Designing a minibinder against a nitrogenase-associated protein from Hyphomicrobiales

Target sequence: MANVIFYEKPGCASNARQKALLLASGHQVDARDLWREPWSAPSLRPFFGAKPVPEWFNAASPRVTSGEVNPDAVTPQAALVMMILDPGLIRRPLMRVGDHCESGFDPAAVRRWIGLAGAEAISDCCAMDAA

Starting binder sequence: MALSDAERIEAVAERILRIVEATIRSLDIPESLKEALRDFGYTYASLDDVEDGDEAERRLERFKRELELLRRLIRRLEASR

Predicted structure:
Amino acid sequence: MANVIFYEKPGCASNARQKALLLASGHQVDARDLWREPWSAPSLRPFFGAKPVPEWFNAASPRVTSGEVNPDAVTPQAALVMMILDPGLIRRPLMRVGDHCESGFDPAAVRRWIGLAGAEAISDCCAMDAA
Amino acid sequence: MALSDAERIEAVAERILRIVEATIRSLDIPESLKEALRDFGYTYASLDDVEDGDEAERRLERFKRELELLRRLIRRLEASR
Repeated sequence: MANVIFYEKPGCASNARQKALLLASGHQVDARDLWREPWSAPSLRPFFGAKPVPEWFNAASPRVTSGEVNPDAVTPQAALVMMILDPGLIRRPLMRVGDHCESGFDPAAVRRWIGLAGAEAISDCCAMDAA
Repeated sequence: MALSDAERIEAVAERILRIVEATIRSLDIPESLKEALRDFGYTYASLDDVEDGDEAERRLERFKRELELLRRLIRRLEASR
């Protein structure tokens, strides 16, 4: 059992399903609005860990799908500025338990991390986030 | 007379810092975004591991390109309000 701080897009069906899965697994969820958090580069950076920069981005976001932002051509520092400016660019959810931070929701990784009951594979496509 | 690599590296670092501070001063943006832009600039200006003036100048050009992208995104967000 863990107390998960869960940064979400309120009303997003994918994030709602992910929260429900965490609750069903016996965790507590402290849901927070990703857009209302006063992000800074230091507060945001830990969620991405050692992931390559393109994996930090919500590929379904309009600025990425239009080509205005190309995640393959962006430095870590520029990515953080962009994400503070437009949190819609951030791959959701951001999750924190104590000092451990994660971005995105991969059921196998969450199961290894804190446990996850009866989860089916969740799509790595965030198509519903484009809406 | 040509500048040494060390002089070129220091000149690049100073120019990056001046450009980022001038950019922040010209923008009406939240303090959290100003701090992120400072971090962006300070990281680019950290040339401790650079010994080649040509590489320092390439870093300056990459900094300018990324800063222009950031400024463009800021302007488009303001225009869409």

All structures and changes in binding described here are computed predictions, not measurements.

1. What does S32R, in the binder's second helix, do? It is predicted to be beneficial. The serine only grazes target W39 and I84, whereas the arginine lies against the target loop at P38 and W39, probably thanks to its longer reach. Elsewhere, binder F40, Y44 and R62 gain contacts and L33 loses one. This mutant becomes the baseline, the design on which further substitutions are made.

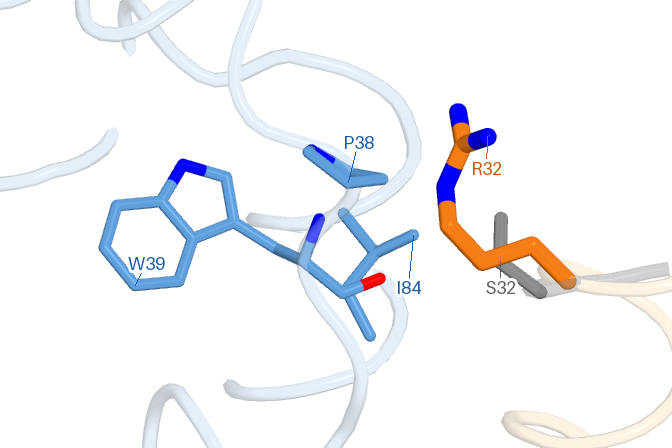
S32R beside target P38, W39 and I84, with the old side chain in gray, the new one in orange and target residues in blue. Throughout, dashed lines are the polar contacts of just the one model drawn; a bond that most other predictions lack is treated as absent in the text.

2. How do Y44Q in helix 2 and I74V in helix 3 fare together? The mutant scores far below the baseline. Binder Y44 rests against target Q77, which the glutamine hardly reaches, while valine at 74 still meets target L85. Losing the aromatic ring may be the larger cost, but this pair cannot separate the two effects.

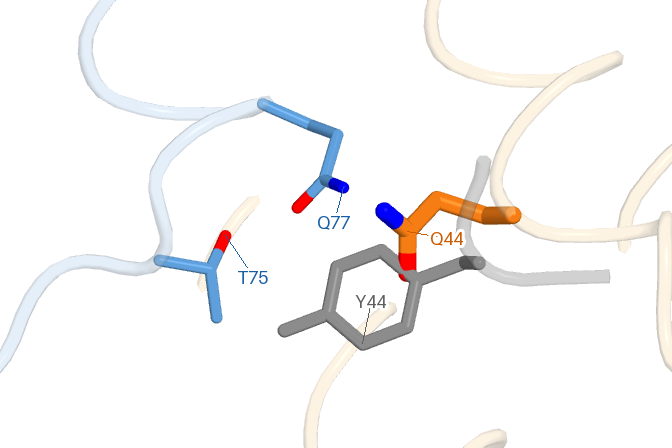
Y44Q with target T75 and Q77.

3. What if helix 3 takes two positive residues, E66R and L77K? The predicted effect is strongly negative. Binder E66 hydrogen-bonds to target T75, including its backbone, and sits against A78. Arginine, a donor where glutamate is an acceptor, loses those bonds. The lysine keeps contact with target L85 but brings a charge to a nonpolar surface, so either substitution could contribute.

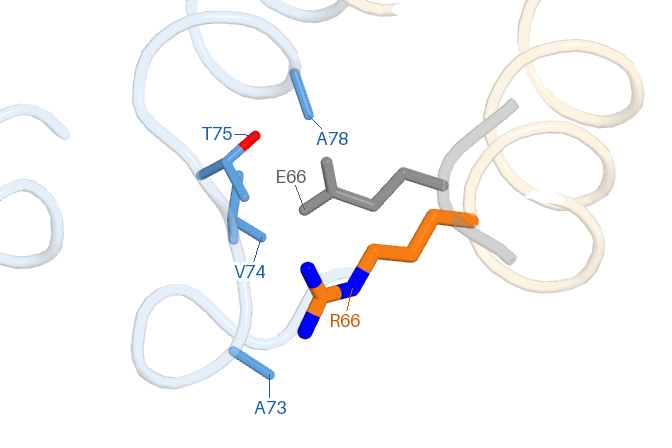
E66R near target A73, V74, T75 and A78.

4. What comes of two leucines, R32L and E66L? This mutant underperforms badly in silico. No reliable bound arrangement emerges, so its contacts cannot be described. Leucine's side chain cannot replace the hydrogen bonds from binder E66 to target T75, and the arginine that lay along target P38 and W39 is removed at the same time.

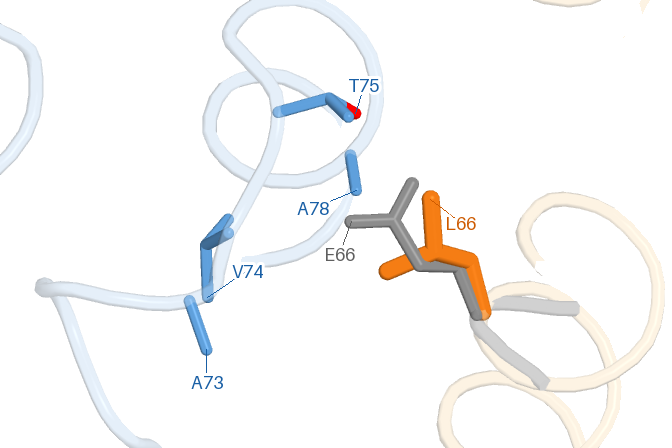
E66L laid onto the earlier design's pose, with target A73, V74, T75 and A78.

5. How does E66D, which keeps the negative charge, compare? It is predicted to be strongly deleterious. Aspartate is one methylene shorter and only brushes target T75, losing the hydrogen bonds and the contact with target A78. Charge alone seems insufficient here: the carboxylate apparently needs glutamate's length to reach the loop.

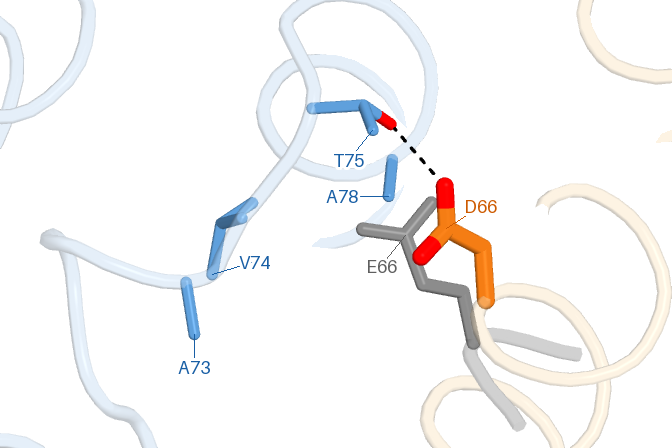
E66D alongside target A73, V74, T75 and A78.

6. What happens with R62E and L73F, both in helix 3? The pair scores well below the baseline. Position 62 reverses charge and nearly lets go of target T75. The phenylalanine trades target E68 for L85 and L89, while binder E66 loses its bond to the backbone of target T75. The bulky ring may shift the helix, though the charge reversal could also be responsible.

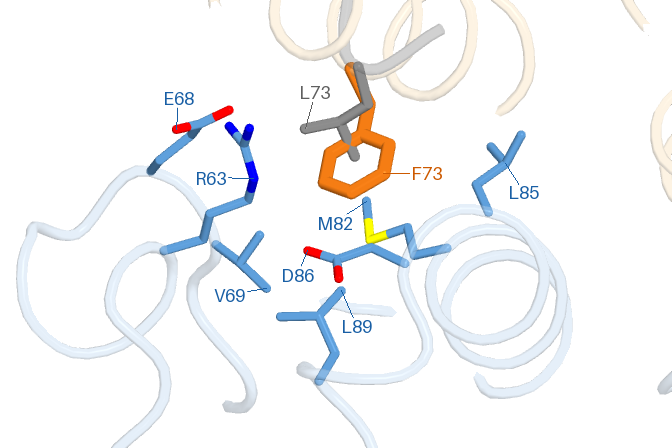
L73F among target R63, E68, V69, M82, L85 and L89.

7. What is the effect of R32T on its own? The predicted effect is negative. Threonine makes no lasting contact with the target, where arginine reaches P38 and W39. Together with the original serine, this suggests that a short polar side chain cannot span the gap from this part of helix 2.

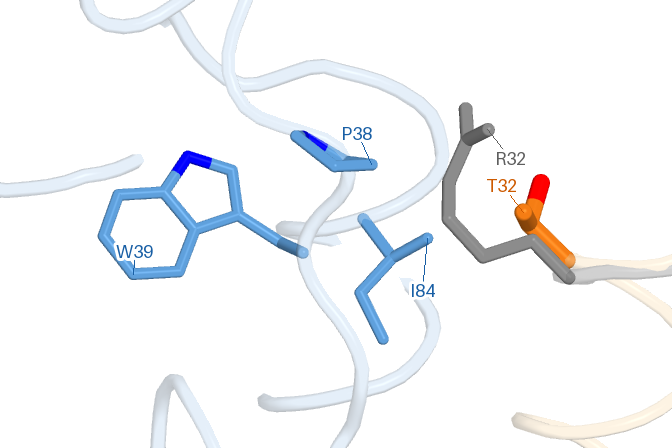
R32T with target P38, W39 and I84.

8. How does helix 3 respond to the neighboring substitutions L69R and L70F? The mutant falls far below the baseline in silico. The arginine still touches target M82, and the phenylalanine adds target A78 to V81 and M82. However, binder F40, Y44 and R62 all lose contacts as others gain them. Extra charge and bulk on this nonpolar patch may alter how the binder sits.

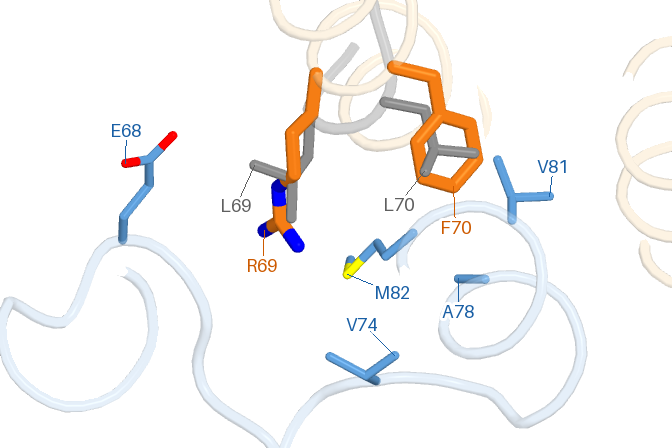
L69R and L70F near target E68, V74, A78, V81 and M82.

9. What follows from L37E in helix 2? A large deleterious effect is predicted, and the binder cannot be placed on the target with confidence. Binder L37 makes only glancing contact with target V81, so that contact alone explains little. A carboxylate may be costly beside this hydrophobic surface, or may disturb the packing of the binder's own helices.

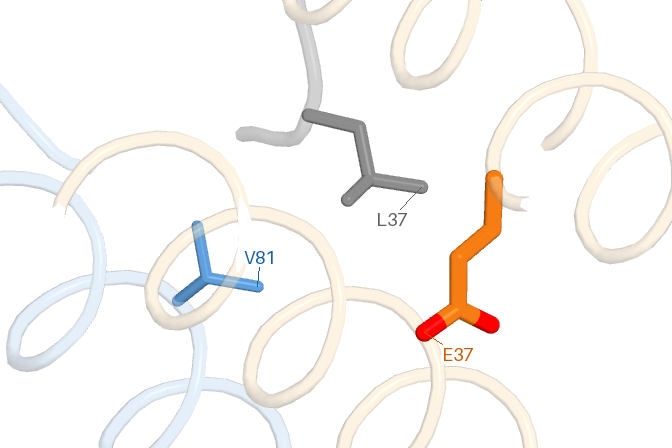
L37E superimposed on the earlier design's pose, beside target V81.

10. Where does A6R in helix 1, combined with R62L in helix 3, leave the design? It scores above the baseline. Position 6 has no steady contact with the target before or after, and leucine at 62 touches target T75 less than arginine does. The contacts do not explain the gain, and neither substitution can be credited alone. Both join S32R in the new baseline.

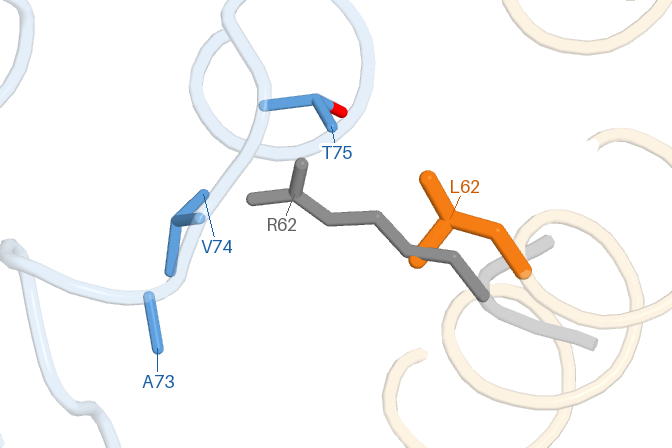
R62L beside target A73, V74 and T75.

11. What do two smaller residues in helix 2, F40L and T43S, bring? Together they are predicted to be neutral. The leucine holds on to target Q77 and A78 but loses V81, while the serine stays against target Q77 and adds a hydrogen bond to it. Gains and losses may cancel, and neither substitution is kept.

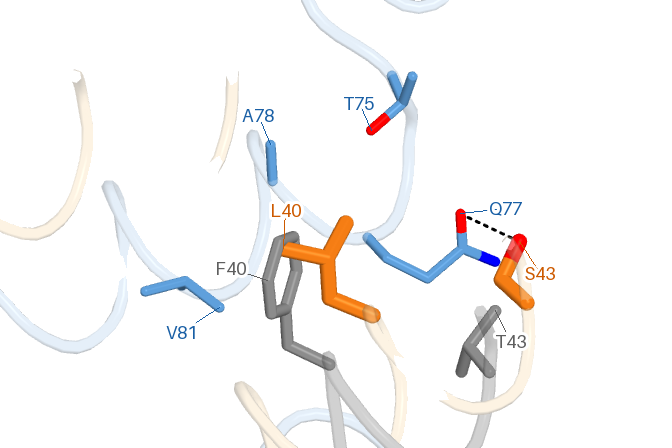
F40L and T43S with target T75, Q77, A78 and V81.

12. How do L73M and L77Y, toward the end of helix 3, perform? They outperform the baseline in silico. The methionine keeps target R63 and M82, leaves E68 and V69, and picks up L85, which the tyrosine also contacts as leucine did. A flexible chain and a broad ring may fit this nonpolar patch better, although their shares are unknown. Binder Y44 also moves from target Q77 to T75. This mutant becomes the baseline.

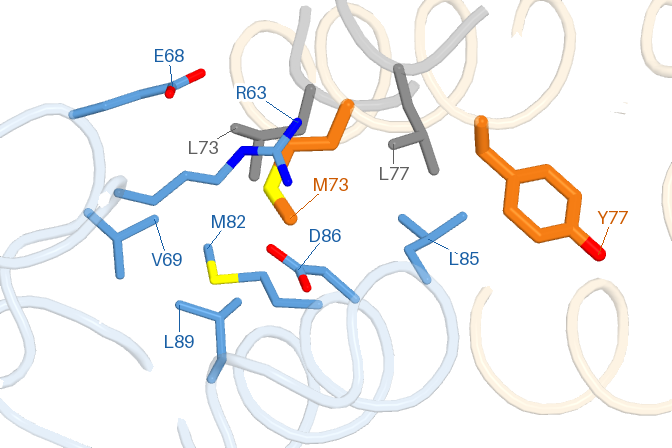
L73M and L77Y among target R63, E68, V69, M82 and L85.

13. What about R32F with F40Y in helix 2? The mutant scores about level with the baseline, which is retained. Binder R32 by now touches target P38 and S40 and hydrogen-bonds to the W39 backbone; phenylalanine exchanges all this for target I84. Tyrosine at 40 adds target V81 to Q77 and A78. New nonpolar contacts plausibly offset those lost at the loop.

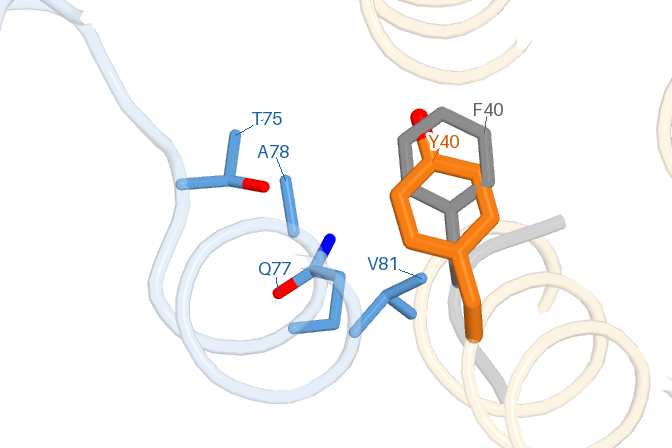
F40Y near target T75, Q77, A78 and V81.

14. What results from L33A and Y44F, again in helix 2? The predicted effect is negative. Binder L33 nestles against target I84 and L85, which alanine scarcely reaches. Phenylalanine at 44 preserves the contact with target T75. Lost hydrophobic packing at 33 is the more visible explanation, but a role for the tyrosine hydroxyl is not excluded.

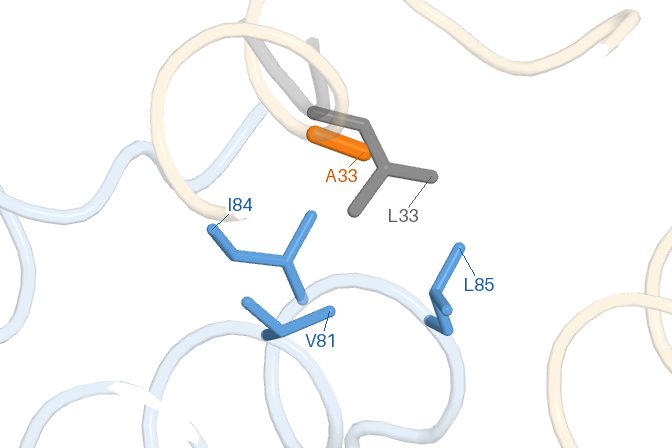
L33A with target V81, I84 and L85.

15. How does E66D behave on the current baseline? It underperforms in silico, though by less than in mutant 5. This time aspartate keeps a hydrogen bond to target T75 and contact with A78, but still misses the T75 backbone. Binder R32 also loses its bond to target W39. The backbone bond to T75 again appears to need the longer side chain.

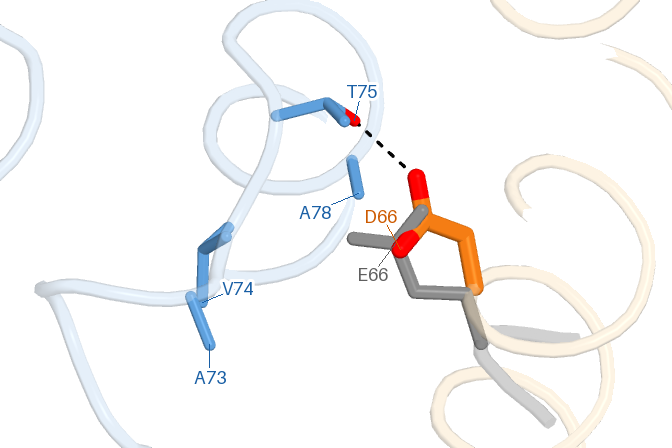
E66D next to target A73, V74, T75 and A78.

16. What happens when helix 2 carries A36Q and Y44L? The combination is predicted to be strongly deleterious. Binder A36 only skims the target, whereas glutamine meets target S40 and I84 and hydrogen-bonds to the A41 backbone. Yet binder R32 and L33 lose their own contacts with S40 and I84, respectively, which suggests crowding. Leucine at 44 also largely gives up target T75, so the cost may be shared.

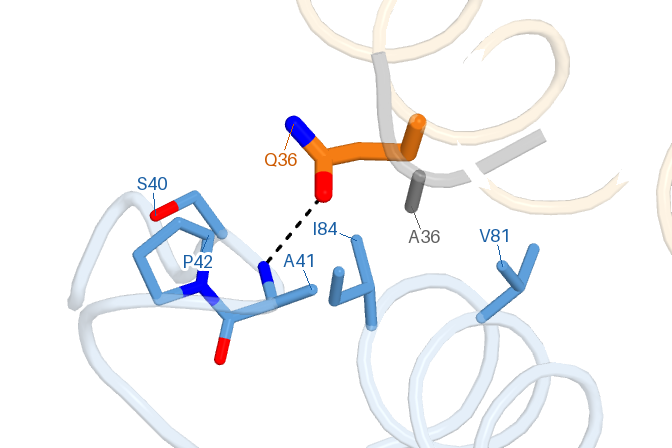
A36Q among target S40, A41, P42, V81 and I84.

17. And A36R with Y44Q, at the same two positions? This mutant scores far below the baseline, with no dependable placement on the target. Arginine may be too large for the space near target A41, V81 and I84, while glutamine removes the ring that rests on target T75. Without a trustworthy structure, both explanations are tentative.

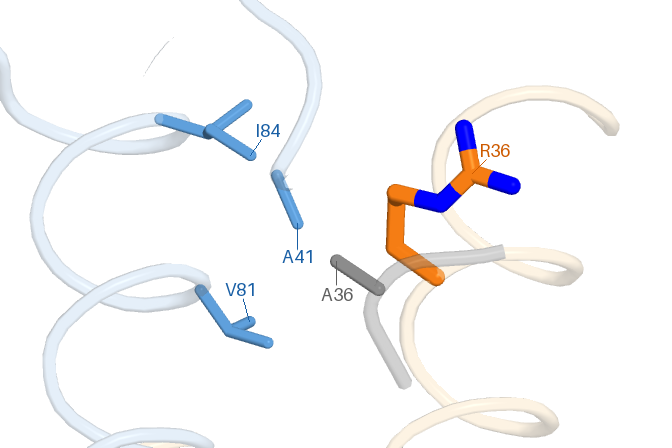
A36R near target A41, V81 and I84.

18. What does E66R do as a single substitution? Its predicted effect is strongly negative. The hydrogen bonds to target T75 and the packing against A78 vanish, leaving only a faint touch on target A73. Replacing this glutamate is therefore enough for a large predicted loss, without the L77K that accompanies it in mutant 3.

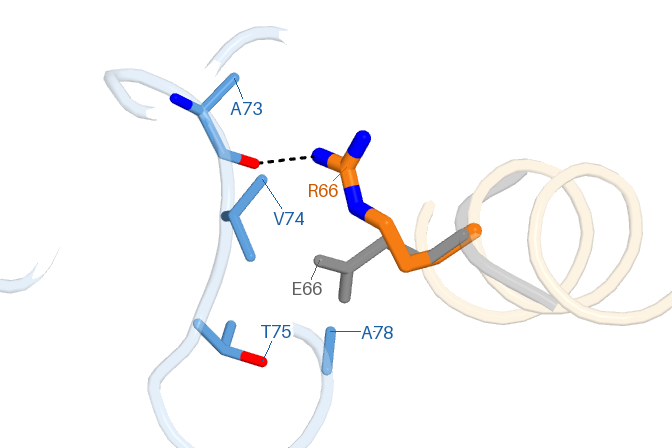
E66R with target A73, V74, T75 and A78.

19. How does I74V fare alone? It is predicted to be neutral and is not carried forward. Both side chains contact target L85, so isoleucine's extra carbon seems dispensable. This points toward Y44Q as the main cost in mutant 2, although the baseline has changed since then.

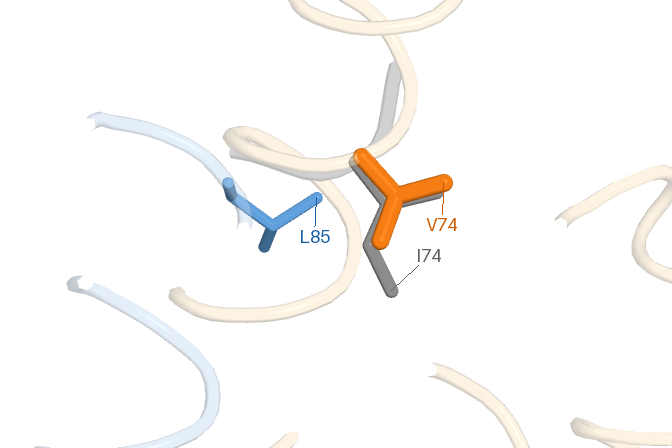
I74V beside target L85.

The best design overall is mutant 12, which carries A6R, S32R, R62L, L73M and L77Y. It scores far above the starting design, and its interface is predicted with confidence.

Final binder sequence: MALSDRERIEAVAERILRIVEATIRSLDIPERLKEALRDFGYTYASLDDVEDGDEAERRLELFKRELELLRRMIRRYEASR

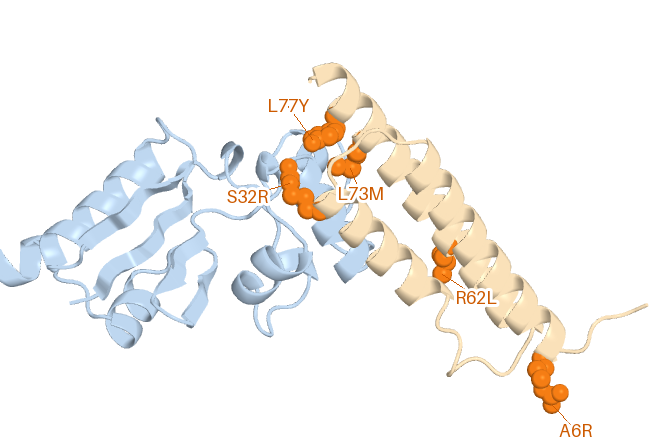
The whole final complex, with the target in pale blue, the binder in pale orange and side chains that differ from the start as orange spheres.

Against this target, the predictions favor a binder whose second and third helices cover the nonpolar surface of target A78, V81, M82, I84 and L85, with polar contacts around its edge. The clearest preference is for glutamate at binder position 66, hydrogen-bonded to target T75 and its backbone. Binder L33, L69, L70, M73, I74 and Y77 cover the nonpolar surface, with valine tolerated at 74 and M73 and Y77 supported only as a pair. Binder R76 forms a salt bridge with target E68, but its contribution is untested.

On helix 2, the predictions favor a side chain at 32 long enough to reach the target: arginine meets the loop from P38 to S40, and phenylalanine is tolerated alongside F40Y. Binder positions 40 and 43, facing target Q77, accept modest changes. A small residue at 36 and an aromatic one at 44 appear preferable, though that evidence comes from paired substitutions.

The changes to avoid are shortening E66 or reversing its charge, putting an acid at 37 and, less certainly, trimming L33 or adding charge and bulk at 69 and 70. New contacts are not enough by themselves: the mutants carrying F73, F70 and Q36 all gain some locally, lose others elsewhere, and are predicted to bind much less well.